An arginine stands out from a helix of the anti-sigma factor antagonist of Phycisphaerae, with an aspartate one turn before it and a lysine one turn after. This charged ridge and a neighbouring strand form the site for a nanobody of 120 residues. The structures described here, like every effect on binding, are computed predictions rather than measurements.

Target sequence: MQNPAKGLRISSAVREGGPVVRVSGEVDLRTSPQMRDALLRVAGKTPKRLIVDLSDVSYMDSSGVGTLVEIKRLVERSGGRLVLVGLQPRVRSVFEVTQLDRFFDIAKDINDATHL

Starting nanobody: QVQLQESGGGSVQAGGSLRLSCVASGSISSFDAIDWYRQAPGKQRELVAGISSRGTLLYGDFVKGRFTISRDNAKNTVYLQMDSLKPEDTAVYYCAAELRGRGGIVPPYWGHGTQVTVSS

Structure prediction before any mutation:
Amino acid sequence: MQNPAKGLRISSAVREGGPVVRVSGEVDLRTSPQMRDALLRVAGKTPKRLIVDLSDVSYMDSSGVGTLVEIKRLVERSGGRLVLVGLQPRVRSVFEVTQLDRFFDIAKDINDATHL
Amino acid sequence: QVQLQESGGGSVQAGGSLRLSCVASGSISSFDAIDWYRQAPGKQRELVAGISSRGTLLYGDFVKGRFTISRDNAKNTVYLQMDSLKPEDTAVYYCAAELRGRGGIVPPYWGHGTQVTVSS
């Protein structure tokens, strides 16, 4: 199947607390490379804080969680911090069953992430 | 050495459309991404849209589906189709090419910019 779903929409803005990358759609084996590519571009600029807004992500599997682990390690290697915001209940469950919810800095929303 | 040339700017009425072009010369195959940025008077330069060498699209939050970035590899050209233009889109639009060193510190190459003016 060669029909890309265009299921991920990825946008960004630089806010006072640093760059915010918003991901919308479903993150799975087909789409996680798109999320990875976008996040690597932002993380490669070595921000002190990178906020990933997942509030419009309705589904995420282990490929998506694994991508976020990779990005966290990269950002921290450069002295920064990765903060995830807006996890929907289904997505949060994936983090919880893998016990990665304690590995990540997670905030309710961008405002909370910016005030850390 | 990389050279980037923007074209397609101009003046339009609100609700109108423009298509910007960025032609790259030199070693375009070495770019990780080619992006459009804009800067309005008194504001900081902000991302409008980007396209990676793998085809991943990234848009500024303000775009909200009004703009579309695309790439023609045969022509070493990246396009920005801007629809439903608003006066707040008035700015100089810059093409930028990113060569990603593994350290993430290499600054992008910038074009000279093209003015877009949207009157109400």

Numbering runs sequentially along each chain and follows no antibody convention. The arginine is target R41, which lies against binder A33 and forms salt bridges with D35 in CDR1 and E98 in CDR3. Target K45 also pairs with E98 and hydrogen-bonds to framework Y37, while target D37 engages S52, R54 and T56 of CDR2. Along the target strand from I10 to A13, binder L58, Y59 and D61 combine packing with hydrogen bonds. Each mutant is compared with the parent sequence, meaning the best design up to that point.

The predicted effect of R100H with G104H is that binding gets weaker. In CDR3, R100 has no stable contact and G104 grazes target G44. Afterwards, H100 brushes target K45 and H104 has no steady partner. Such marginal contacts do not explain the decline, and the parent is kept.

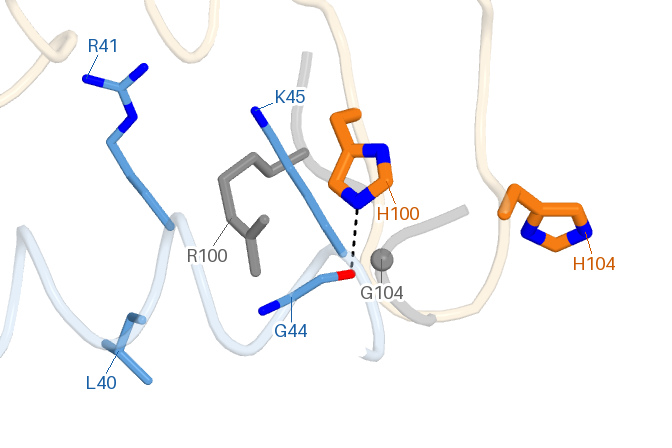
R100H and G104H near target L40, R41, G44 and K45, with old side chains gray, new ones orange and target residues blue. Dashes in these pictures mark polar contacts in a single prediction; the text follows the consensus of the predictions, so the two can differ.

Engineered into the parent sequence, R54I and T56I are predicted to loosen binding greatly. R54 forms a salt bridge with target D37, while T56 hydrogen-bonds to D37 and rests against it and Q34. The mutant has no reliable modelled arrangement. Isoleucine can supply neither polar bond, so the pair probably leaves the carboxylate short of partners.

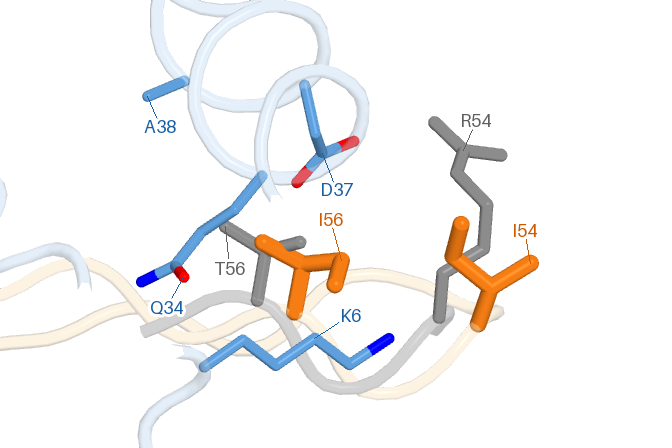
R54I and T56I beside target K6, Q34, D37 and A38.

Introducing S52R and E98D is expected to lower binding sharply. The small hydroxyl of S52 bonds to target D37, and E98 reaches both R41 and K45. The mutant cannot be placed with confidence. An arginine may crowd D37 and repel nearby R41, while aspartate keeps the charge of glutamate but shortens its reach.

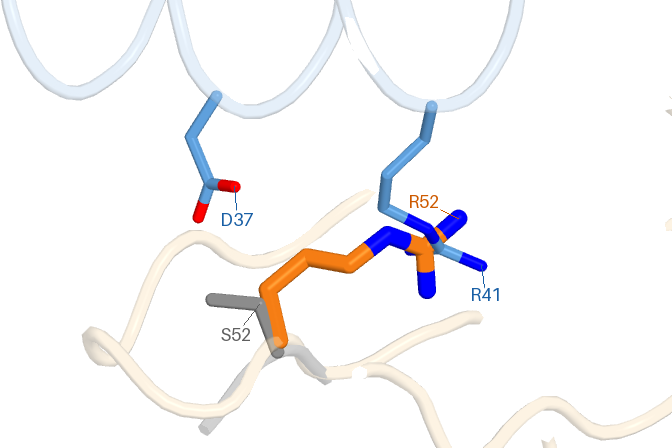
S52R, laid onto the parent's pose, with target D37 and R41.

The predicted effect of D35E with T56V is that binding gets much weaker. The parent's D35 pairs with target R41 and its T56 bonds to D37, but the mutant's contacts are uncertain. Both changes look conservative, yet one lengthens an acid and the other replaces a hydrogen-bonding hydroxyl with a methyl group. Their effects cannot be separated.

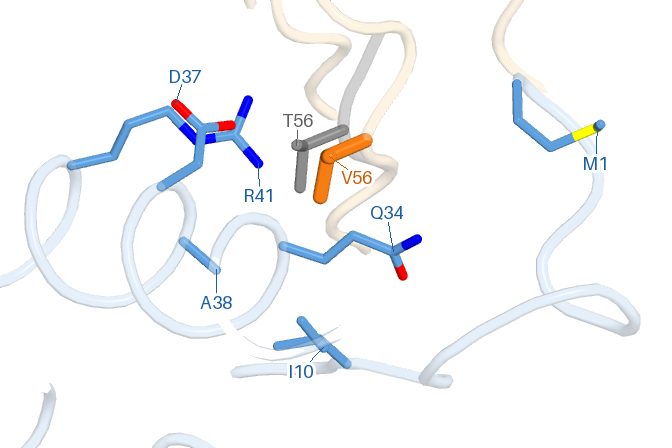
T56V among target I10, Q34, D37, A38 and R41.

Built into the parent, R54T and R100K substantially loosen predicted binding, leaving no dependable model of the complex. Threonine is uncharged and much shorter than the R54 that pairs with target D37. That makes it the more obvious suspect, although R100, with no lasting target contact, could matter to the shape of CDR3.

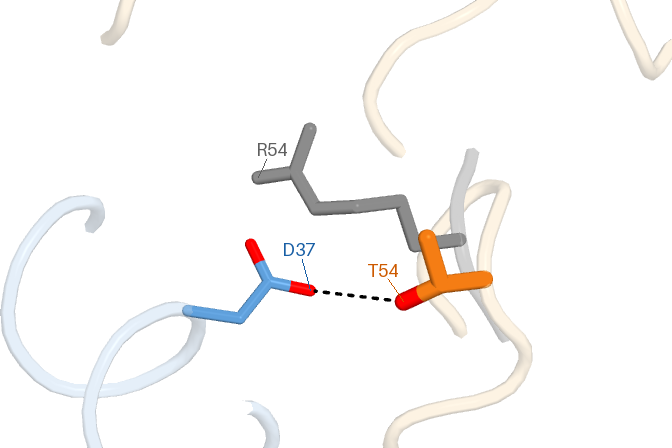
R54T next to target D37.

Introducing A33Y and E98W lowers modelled binding severely. A33 offers target R41 only a methyl group, and E98 balances the charge of R41 and K45. No convincing complex emerges for the mutant, plausibly because aromatic rings crowd the arginine while one of its counter-charges disappears.

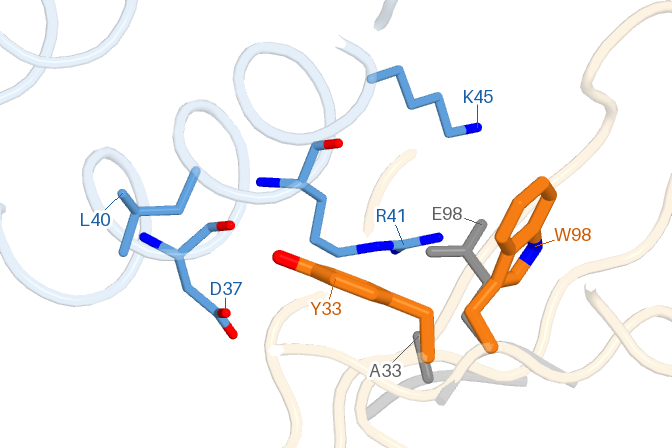
A33Y and E98W, laid onto the parent's pose, with target D37, L40, R41 and K45.

With L58A and Y59D, binding is expected to become far weaker. L58 lies against target I10 and S11, and the backbone of Y59 bonds to that of I10 and S12. The mutant's placement is unresolved. Alanine gives up hydrophobic surface, and aspartate, a poor strand former, may disturb the backbone pairing.

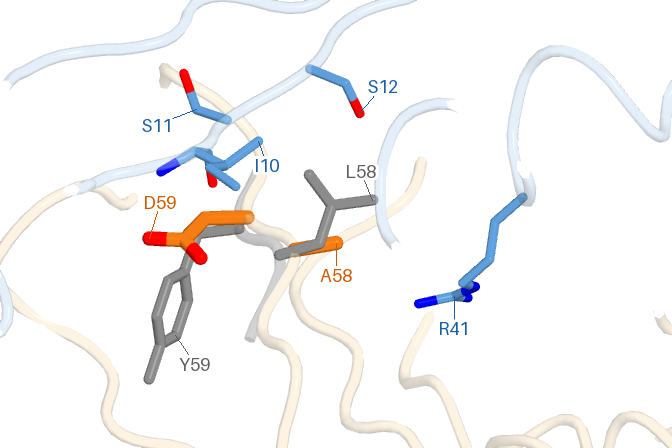
L58A and Y59D, laid onto the parent's pose, with target I10, S11, S12 and R41.

Engineered into the parent, L58D and G104D are predicted to loosen binding drastically, and the model settles on no trustworthy complex. The first puts a charge where leucine covers target I10, presumably a costly place to bury one. The second restricts a flexible glycine at the edge of target G44. The starting sequence remains the parent.

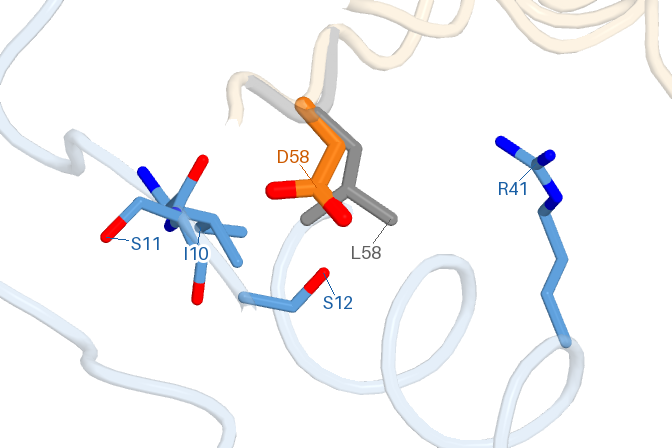
L58D, laid onto the parent's pose, with target I10, S11, S12 and R41.

Introducing G50Q and G103T is expected to raise binding. Position 50 in CDR2 skims target R41 both before and after, and position 103 in CDR3 keeps a faint contact with G44 while leaving T46. The larger change is indirect: R41 loses binder A33 packing and its D35 salt bridge, and pairs with binder D32 instead. This exchange does not clearly account for the gain. Both mutations enter the parent sequence.

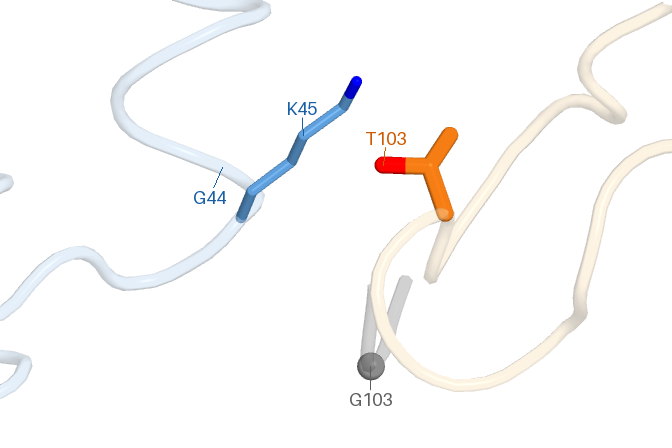
G103T near target G44 and K45, with the old binder laid onto the new pose.

The computed effect of G55I with L57D is that binding gets much weaker. In the new parent, these CDR2 residues meet the target's N-terminal tail, G55 through a backbone hydrogen bond to Q2 and L57 by resting on P4. The mutant yields no credible arrangement. Branched isoleucine may strain a turn suited to glycine, and aspartate is a poor partner for a proline ring.

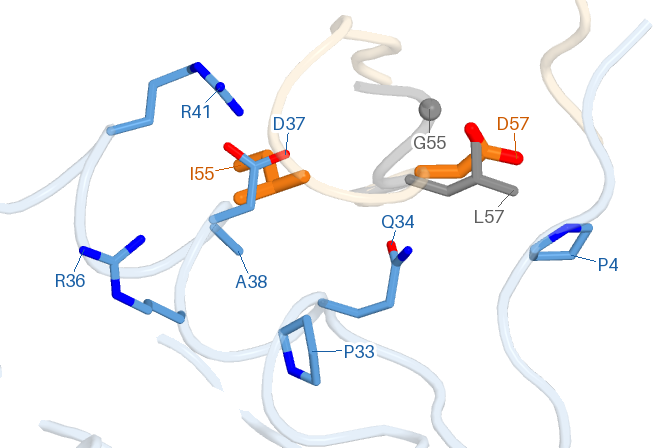
G55I and L57D, laid onto the parent's pose, with target residues including P4, Q34 and D37.

Placed in the parent, Y59N and E98V loosen computed binding markedly, and the mutant's contacts cannot be assigned. Here E98 pairs with target K45, which valine cannot do. Asparagine could still make the backbone bonds of Y59 to target I10 and S12, but may hold the strand in shape less well.

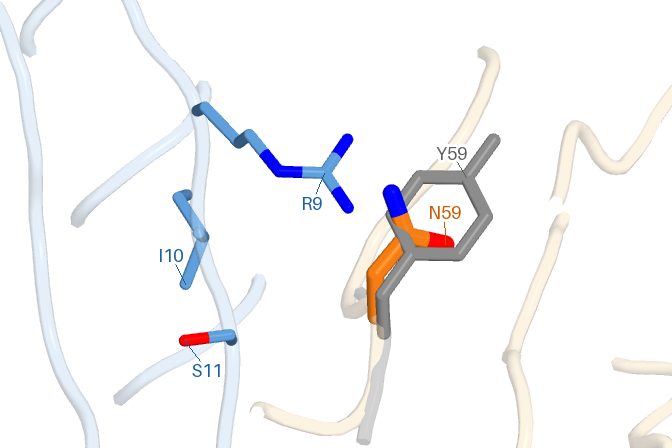
Y59N, laid onto the parent's pose, with target R9, I10 and S11.

Introducing A33P and L58A is predicted to lower binding steeply. A33 now only grazes target R41, whereas L58 spreads across I10, S11 and S12. The model finds no secure fit for the mutant. Lost packing on the strand is a reasonable explanation, though proline could also distort CDR1.

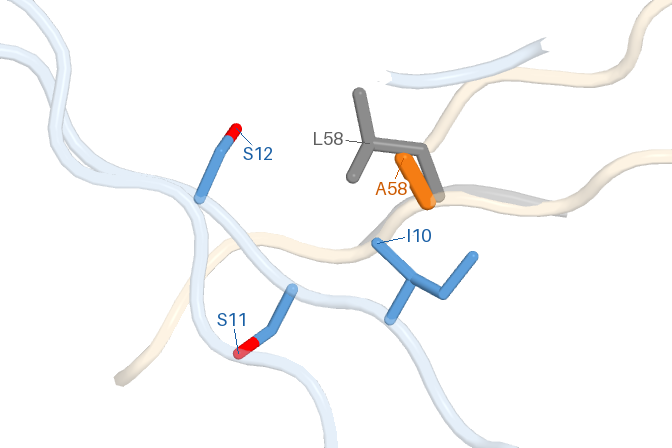
L58A, laid onto the parent's pose, with target I10, S11 and S12.

The expected effect of Q50G with L58I is that binding gets stronger. Restoring glycine removes a faint contact with target R41. I58 keeps I10 and S11 and trades S12 for A38, so it touches both strand and helix. R41 returns from binder D32 to A33 and D35, binder T103 settles against target K45, and binder D61 loses its packing on S12. Isoleucine may fit the junction better, but the credit cannot be divided. This mutant becomes the parent.

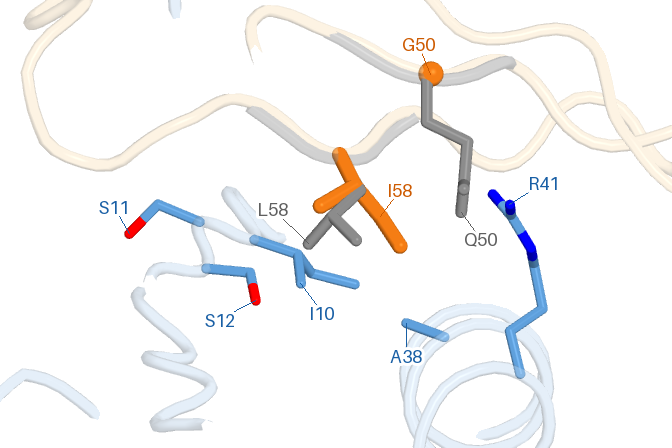
Q50G and L58I with target I10, S11, S12, A38 and R41.

Engineered into the parent sequence, D32N and P107V are predicted to tighten binding. D32 has no steady contact at this stage, and N32 only brushes target R41. Position 107 in CDR3 makes no stable contact in either form. Meanwhile binder R54 loses its salt bridge to target D37, though it still lies against it, and T103 stops packing on K45. The contacts do not explain the gain, which may come from loop conformation. Both mutations are carried forward.

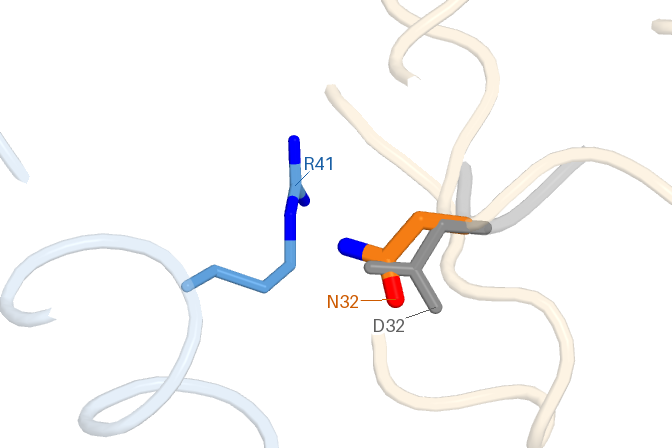
D32N near target R41.

Introducing D35Q and S52H is expected to lower binding greatly, with no well-defined complex remaining. Glutamine cannot reproduce the salt bridge from D35 to target R41, and a histidine ring may be too bulky where S52 bonds to target D37.

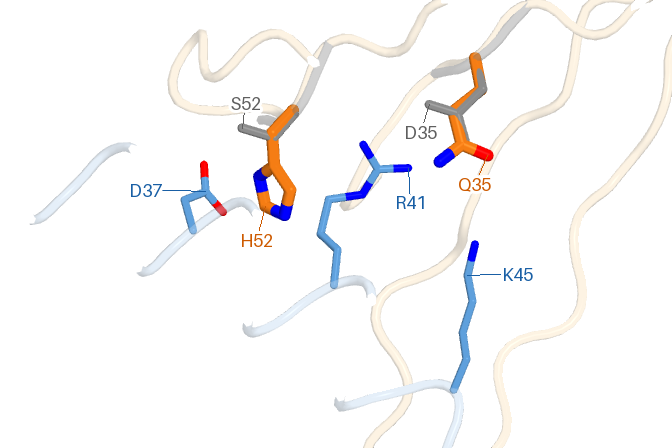
D35Q and S52H, laid onto the parent's pose, with target D37, R41 and K45.

The predicted effect of D35Q with R54N is that binding gets far weaker. The charge facing target R41 is removed, and the long side chain lying against D37 is shortened. The mutant's position is uncertain. The recurrence of D35Q casts suspicion on it, but it is never tested alone.

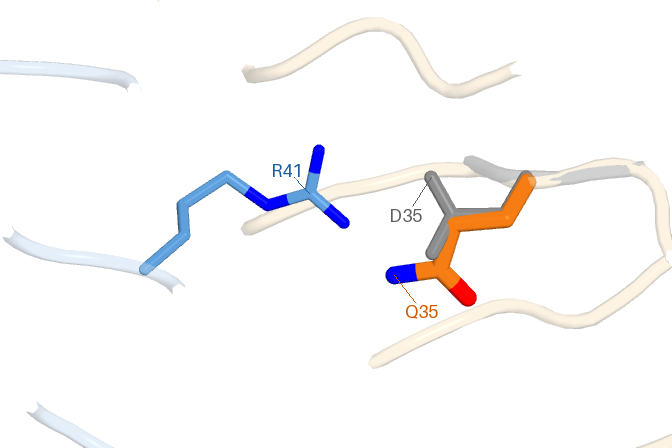
D35Q, laid onto the parent's pose, facing target R41.

Built into the parent, D35G and G50P are expected to loosen binding severely, and no reliable fit is found. Glycine removes the carboxylate that pairs with target R41. Proline, replacing a glycine at the fringe of that same arginine, may disrupt the strand leading into CDR2.

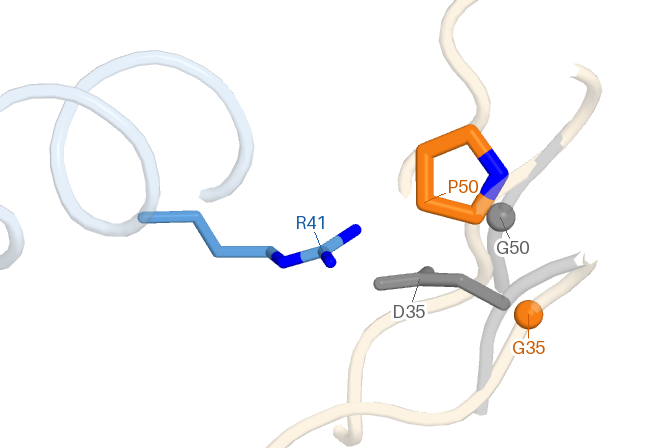
D35G and G50P, laid onto the parent's pose, with target R41.

Introducing D35E and I105S is predicted to lower binding sharply. E35 keeps the salt bridge to target R41 and adds K45, but binder E98 loses R41 and I58 loses A38. In CDR3, I105 lies across target R41, G44 and K45 and bonds backbone to backbone with G44, whereas S105 merely grazes G44. Glutamate can evidently reach the arginine, so the loss may reflect the missing isoleucine, a rearranged charge network, or both. The parent is kept.

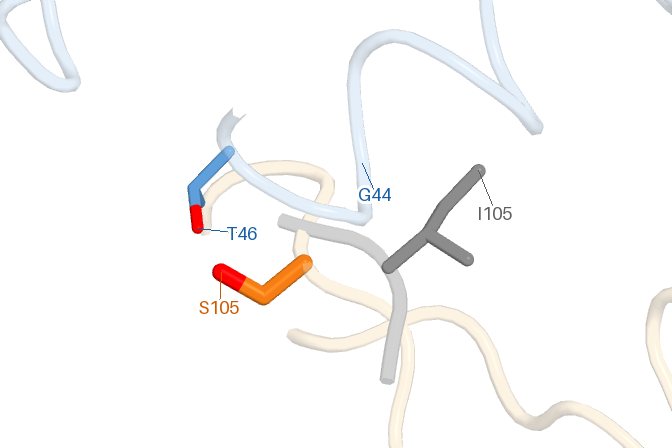
I105S near target G44 and T46, with the old binder laid onto the new pose.

The best design overall carries D32N, L58I, G103T and P107V, with position 50 back at glycine. Its interface is modelled with confidence, and its predicted binding is far better than that of the starting nanobody.

Final sequence: QVQLQESGGGSVQAGGSLRLSCVASGSISSFNAIDWYRQAPGKQRELVAGISSRGTLIYGDFVKGRFTISRDNAKNTVYLQMDSLKPEDTAVYYCAAELRGRTGIVVPYWGHGTQVTVSS

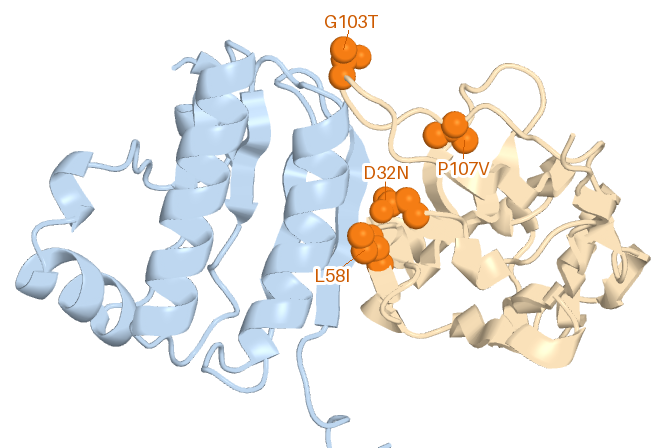
The final complex, with the target pale blue, the binder pale orange and the side chains that differ from the start as orange spheres.

The predictions favor a binder that meets target R41 and K45 with acids, aspartate at 35 and glutamate at 98, keeps a small alanine at 33, and lays isoleucine 105 across the end of the helix. Target D37 is best served by the small hydroxyl side chains of S52 and T56, with R54 alongside, although its salt bridge appears dispensable. At the target strand, the favored arrangement is an aliphatic residue at 58, isoleucine in the best design, and backbone pairing through Y59 and D61, the latter also forming a salt bridge with target R15.

Since every mutation is tested in a pair, the cautions are inferences. The predictions argue against neutralizing or resizing the acids at 35 and 98, adding bulk at 33 or 52, removing the hydroxyl at 56, replacing R54 or Y59, and putting small or charged residues in place of the hydrophobic ones at 57, 58 and 105. They leave the most room for change at peripheral loop positions such as 32, 103 and 107.